Student: The target is a DUF4268 domain-containing protein from a Chloroflexota bacterium.

Target sequence: MEEVRDAALGALPASLGAPVSRVVFTSLQVHFGDPRLHYEVWPVRKTGRIEVGLHLEGPREWSRAVAGRLAEHGDELRAALGPTYELEDWTASWCRLHTTLPLRPLDAALALEVGAALAGLVRASEPLLRHLNPGPAPSVPRQESGRGWRGR

Starting minibinder: MDEEEIEELKEEARQALFELAIAMQSGDEDDAFQLYKQVLDIIQQLAEVADSDEAEEAEELFEQVDSDFEVAIESGEFDEDLLEDIYEEVDSV

Tutor: Every structure and every effect on binding described here comes from computation rather than experiment.

Student: Round 1 is D41Q/F62D. Binder D41 hydrogen-bonds to target T91 and touches W94, while binder F62 rests against target R36. What happens?

Tutor: The pair is predicted to weaken binding greatly, leaving no reliable pose. Losing a short hydrogen-bonding side chain or an aromatic contact could each be responsible.

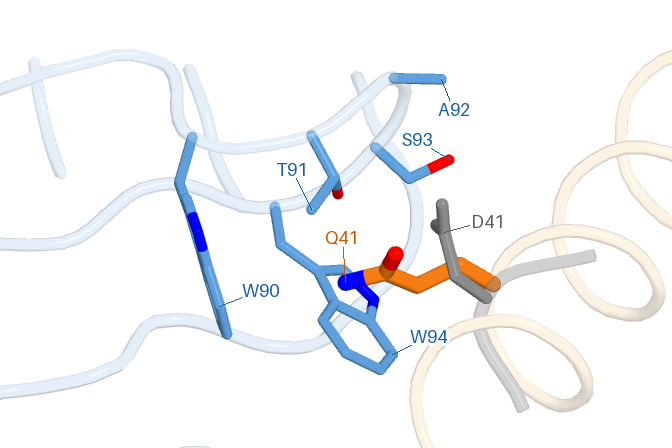
D41Q overlaid on the earlier pose, with the old side chain gray, the new one orange, and target W90, T91, A92, S93 and W94 blue. The close-ups each come from a single predicted structure, whose polar contacts are dashed; the text goes by what most predictions agree on, which may be fewer bonds.

Student: Round 2 tries E59H/L82I. Binder E59 grazes target S139, and binder L82 has no steady target contact.

Tutor: Predicted binding is essentially unchanged, so the starting design remains the current lead. The histidine meets target V140, the isoleucine makes no steady contact, and binder E70 stops packing against target R22. The gain and loss may cancel.

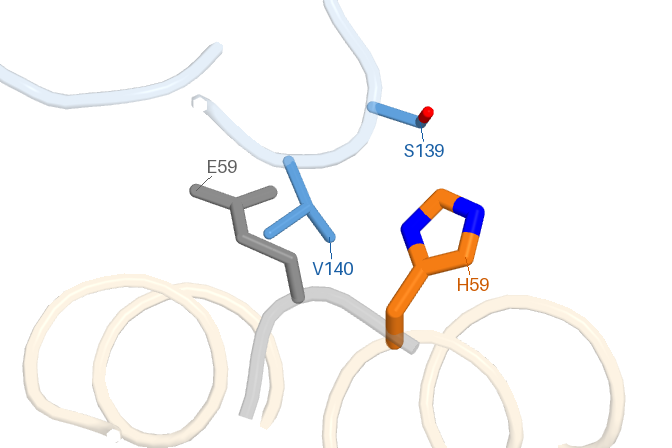
E59H beside target S139 and V140.

Student: What about E29L/D31Y in round 3? Binder E29 lies against target F25 and T26, and binder D31 forms a salt bridge with target K46.

Tutor: That is predicted to diminish binding, and the binder's placement becomes uncertain. Removing acids near a basic patch is a plausible cause.

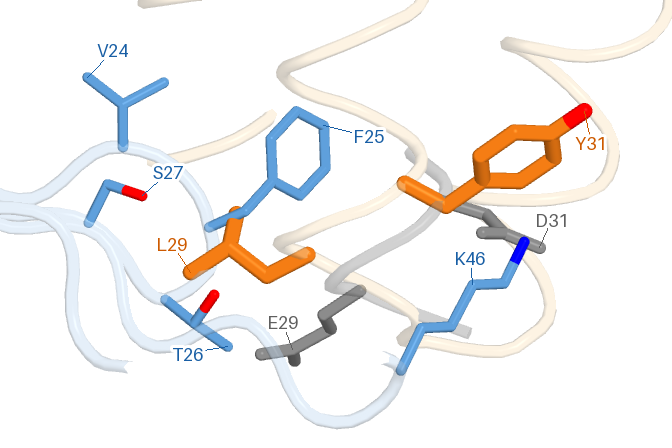
E29L/D31Y overlaid on the earlier pose, near target F25, T26 and K46.

Student: Round 4 brings D30E/E59F. Binder D30 hydrogen-bonds to target T26 and the R45 backbone, and pairs with R45's charge. Binder E59 only brushes target S139.

Tutor: Together they are predicted to strengthen binding, and both enter the current lead. The glutamate gives up target T26 but keeps the salt bridge, touches V44 and bonds to the backbones of R45 and K46. The phenylalanine covers target S139, V140 and P141. Binder E29 also loses target T26. Longer reach, added nonpolar contact or both may explain the gain.

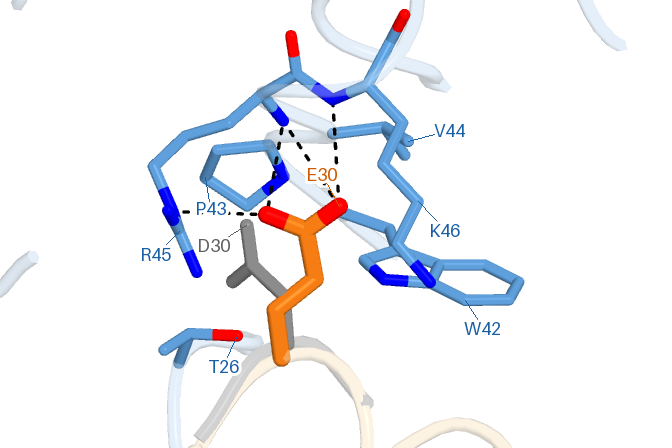
D30E with target T26, V44, R45 and K46.

Student: In round 5, Q45M/E63I replaces a glutamine that skims target A92 and S93, and a glutamate with no steady target partner.

Tutor: Binding is predicted to weaken sharply, with no dependable pose. Such sparse contacts don't explain why.

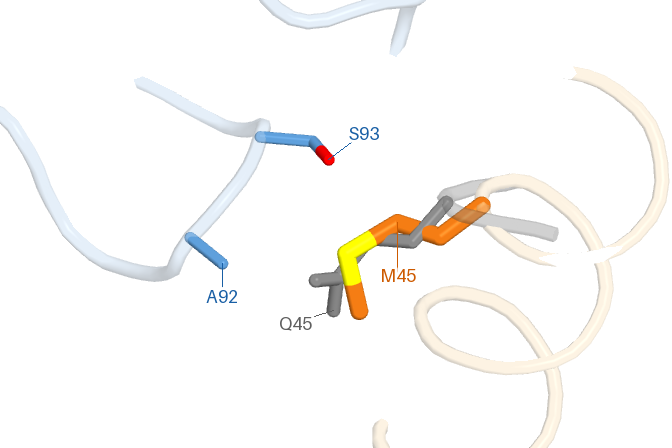
Q45M near target A92 and S93.

Student: Round 6 is F33Y/I73F. Both old residues touch target V24 and F25, and the phenylalanine also meets target S27, E40 and W42.

Tutor: Predicted binding holds about level, so neither is kept. Both new rings retain those contacts, and the tyrosine adds hydrogen bonds to target Q29 and E40. However, binder Y36 loses its bond to target R22 and its contact with F25, perhaps offsetting them.

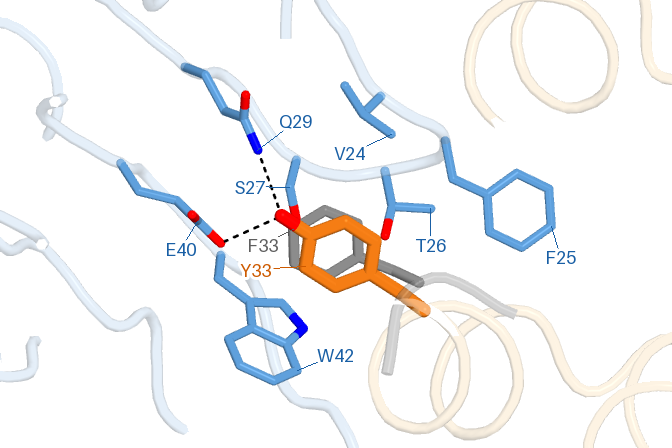
F33Y among target V24, F25, Q29, E40 and W42.

Student: And round 7, E30D/Q44K? Binder E30 holds target V44, R45 and K46. Binder Q44 hydrogen-bonds to target R36 and lies against G58 and P59.

Tutor: This is predicted to diminish binding severely, and no clear pose emerges. The starting design tolerates aspartate at 30, so suspicion falls on the lysine, which target R36 may repel.

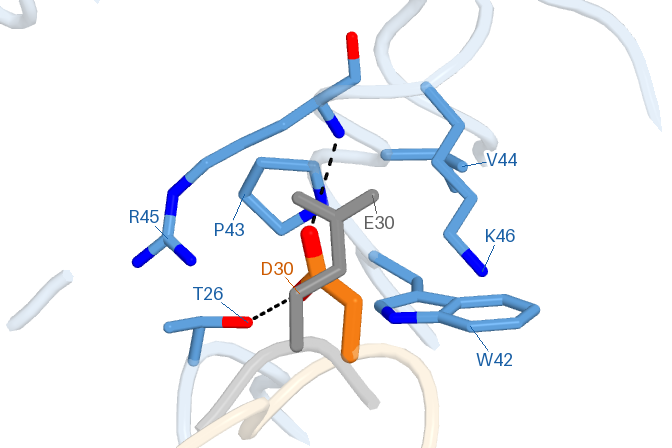
E30D near target V44, R45 and K46.

Student: Round 8 tries E48K/E60Y. Binder E48 touches target P59 and bonds to the R60 backbone, while binder E60 has no lasting contact.

Tutor: The mutations are predicted to weaken binding heavily, leaving the pose unresolved. Lysine cannot accept a backbone hydrogen bond as a carboxylate can, and its charge probably sits poorly near target R60.

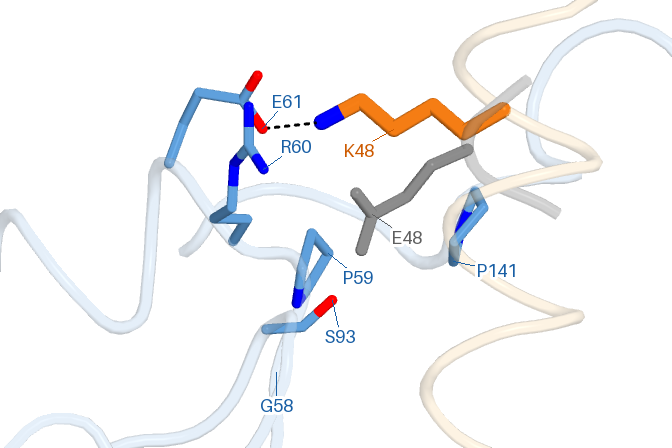
E48K beside target P59, R60 and S93.

Student: Round 9 is Y36R/E57K. Binder Y36 hydrogen-bonds to target R22 and leans on V24 and F25. The binder's E57 has no steady target partner.

Tutor: Binding is predicted to diminish greatly, with no trustworthy placement. An arginine likely suits neither that nonpolar patch nor target R22, and both mutations make the binder less negative.

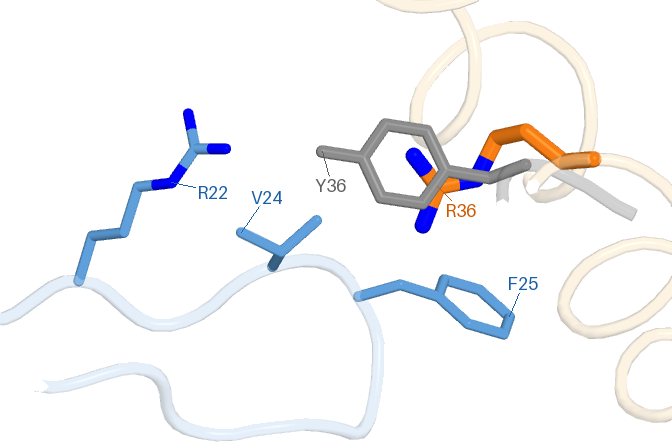
Y36R with target R22, V24 and F25.

Student: How does A32F/K37F fare in round 10? Binder A32 touches target F25. Binder K37 forms salt bridges with target E40 and E57, bonds to H38 and contacts W94.

Tutor: It is predicted to weaken binding drastically, and the complex has no settled pose. Phenylalanine cannot replace the lysine's salt bridges, and a ring at 32 may crowd target F25.

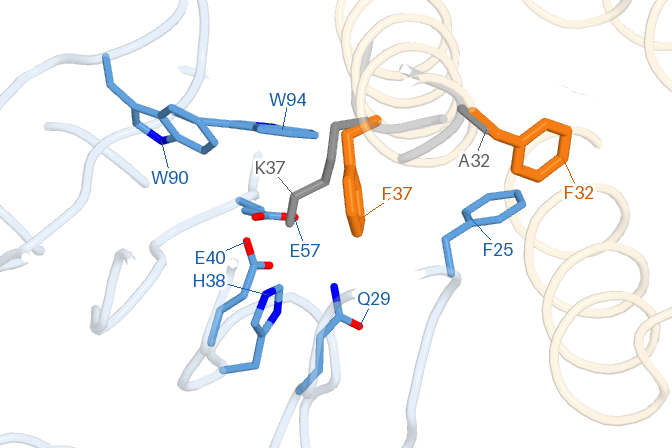
A32F/K37F overlaid on the earlier pose, with target F25, H38, E40, E57 and W94.

Student: Round 11 brings Q15V/E48D. Binder Q15 has no steady contact, and binder E48 meets target P59 and the R60 backbone.

Tutor: These are predicted to boost binding, and the current lead takes both. The aspartate keeps those contacts, packs against target R60 and hydrogen-bonds to S93. Binder Q44 gains target S93 and W94, while binder K37 loses that tryptophan. The shorter acid probably fits this loop better, though the valine, with no steady contact, could help indirectly.

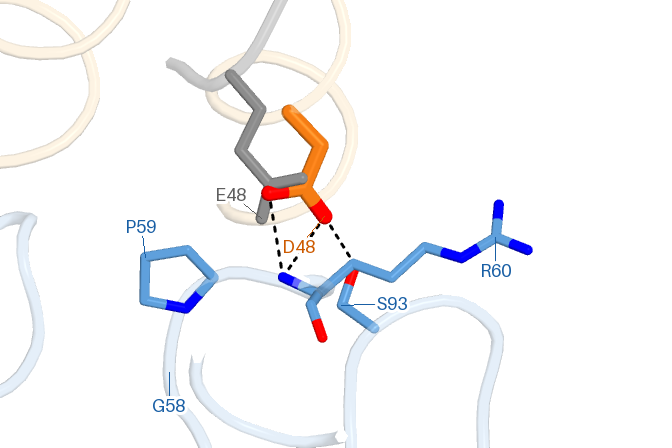
E48D beside target G58, P59, R60 and S93.

Student: Round 12 is D41W/Q45H. Binder D41 bonds to target T91 and touches W94, and binder Q45 rests on target A92.

Tutor: The pair is predicted to diminish binding steeply, with no credible pose. Both replacements of binder D41 accompany large losses, suggesting a small acid fits best, although neither is tested alone.

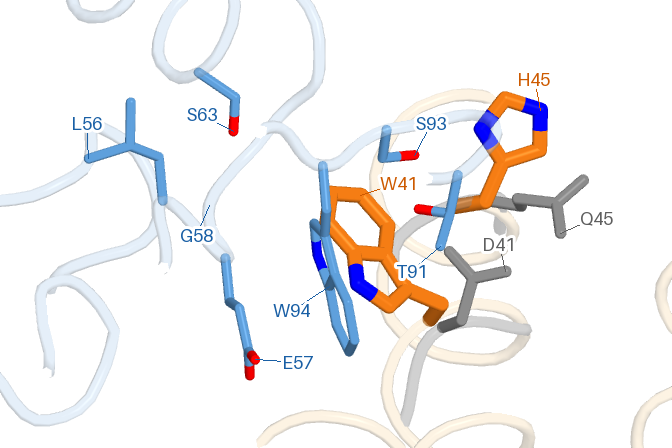
D41W/Q45H overlaid on the earlier pose, near target T91, S93 and W94.

Student: In round 13, F33Q/Q44E changes the ring lying on target V24, F25, S27, E40 and W42, and the glutamine against target G58, P59, S93 and W94.

Tutor: Predicted binding weakens greatly, and the placement is uncertain. Glutamine probably cannot fill the ring's broad footprint, and a charge at 44 may be costly to bury.

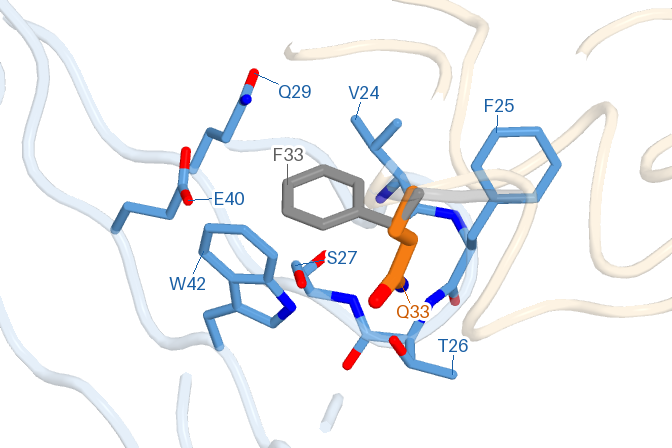
F33Q overlaid on the earlier pose, among target V24, F25, S27, E40 and W42.

Student: Round 14 tries E30R/E70L. Binder E30 forms a salt bridge with target R45, as binder E70 does with target R22.

Tutor: This is predicted to weaken binding severely, with no reliable pose. Neither new residue can form those bridges, and the arginine likely repels target R45 and K46.

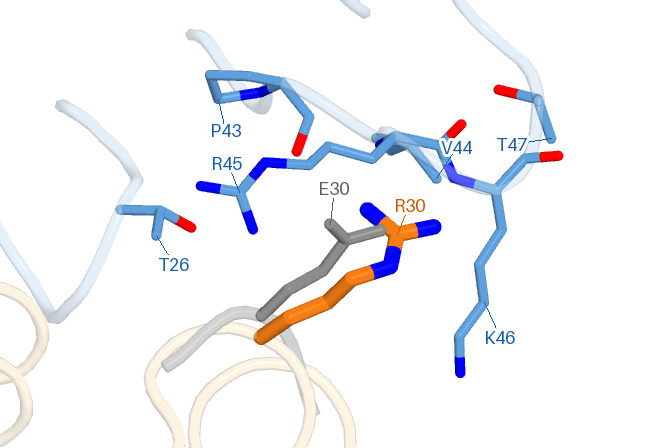
E30R overlaid on the earlier pose, near target V44, R45 and K46.

Student: Round 15 is Y36H/E70L. Both old residues engage target R22, and the tyrosine also touches V24.

Tutor: Binding is predicted to diminish sharply. The pose shifts, leaving the histidine without steady contact and the leucine against target V24. Binder D41 gains hydrogen bonds to target A92 and S93, but binder M24 and A32 leave target F25, and binder E30 loses its salt bridge. Releasing target R22 may unsettle the wider interface.

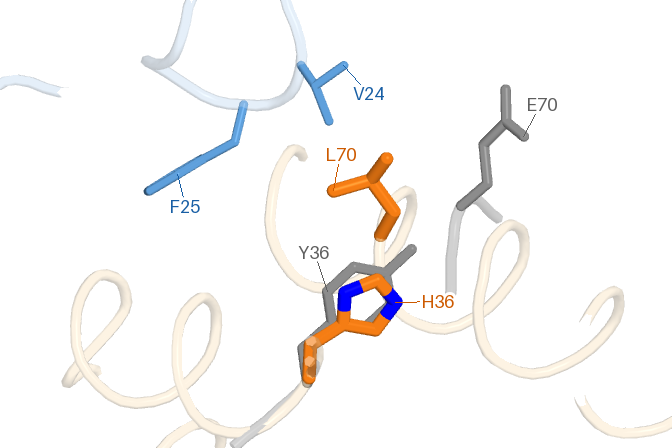
Y36H/E70L near target V24 and F25, with the old binder overlaid on the new pose.

Student: What about A47I/I73S in round 16? Binder A47 has no steady contact, and binder I73 lies against target V24 and F25.

Tutor: They are predicted to boost binding greatly, and both join the current lead. The new isoleucine reaches target V140 and P141, and binder A55 also meets that valine. The serine keeps both contacts and adds a hydrogen bond to the target's F25 backbone. Either the added packing or that bond could drive the gain.

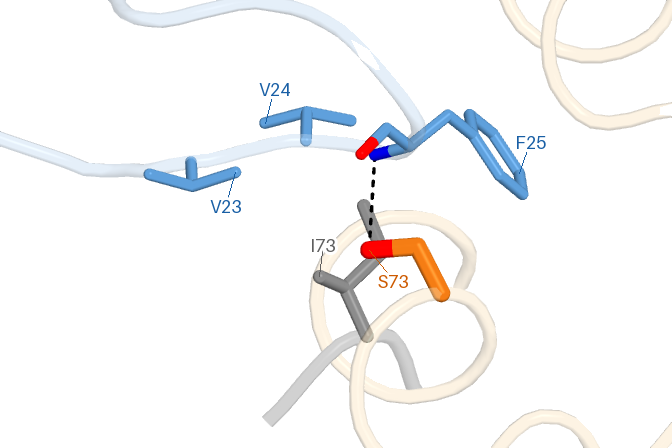
I73S beside target V23, V24 and F25.

Student: Round 17 is L40Q/D66E. Binder L40 sits against target W94, and binder D66 forms a salt bridge with target R22.

Tutor: That is predicted to weaken binding. Both contacts survive, but binder Y36 loses its hydrogen bond to target R22. The longer acid may reposition that arginine, or glutamine may suit the tryptophan less than leucine does.

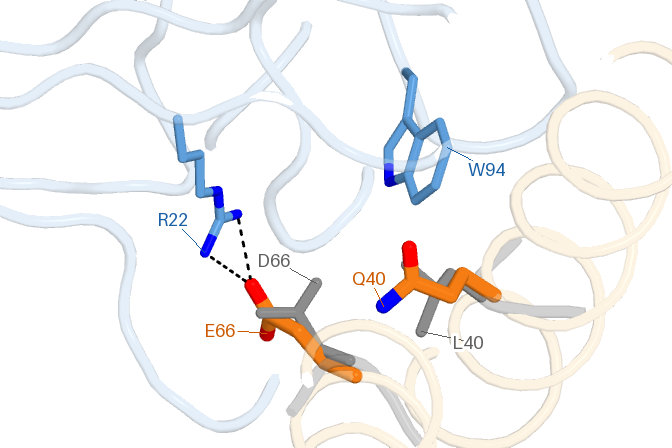
L40Q/D66E with target R22 and W94.

Student: Which design comes out best?

Tutor: The lead from round 16, carrying Q15V/D30E/A47I/E48D/E59F/I73S. Together these are predicted to strengthen binding greatly over the start.

Final sequence: MDEEEIEELKEEARVALFELAIAMQSGDEEDAFQLYKQVLDIIQQLIDVADSDEAEEAFELFEQVDSDFEVASESGEFDEDLLEDIYEEVDSV

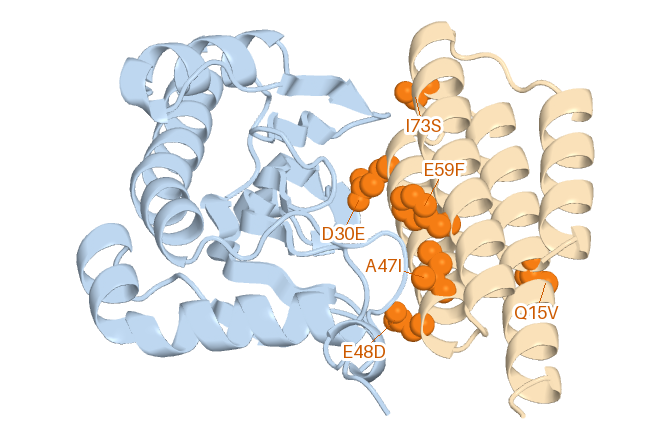
The final complex, with the target pale blue, the binder pale orange and side chains that differ from the start as orange spheres.

Student: So what does this target want from a binder?

Tutor: The predictions favor an interface carried by the binder's second and third helices, with matched charges. Binder E30 and D31 face target R45 and K46, binder D66 and E70 face target R22, and binder K37 meets target E40 and E57.

They also favor aromatic rings at binder 33 and 36 over target V24 and F25, leucine at 40 against target W94, phenylalanine at 62 by target R36, and nonpolar bulk at 47 and 59 along target S139 to P141. Short hydrogen-bonding side chains suit the target's loops: aspartate at binder 41 and 48, and serine at 73.

They disfavor positive charge at binder 30, 36 and 48, either charge replacing glutamine 44, and large rings at 32, 37 and 41. Because the mutations come in pairs, each single-position preference remains an inference.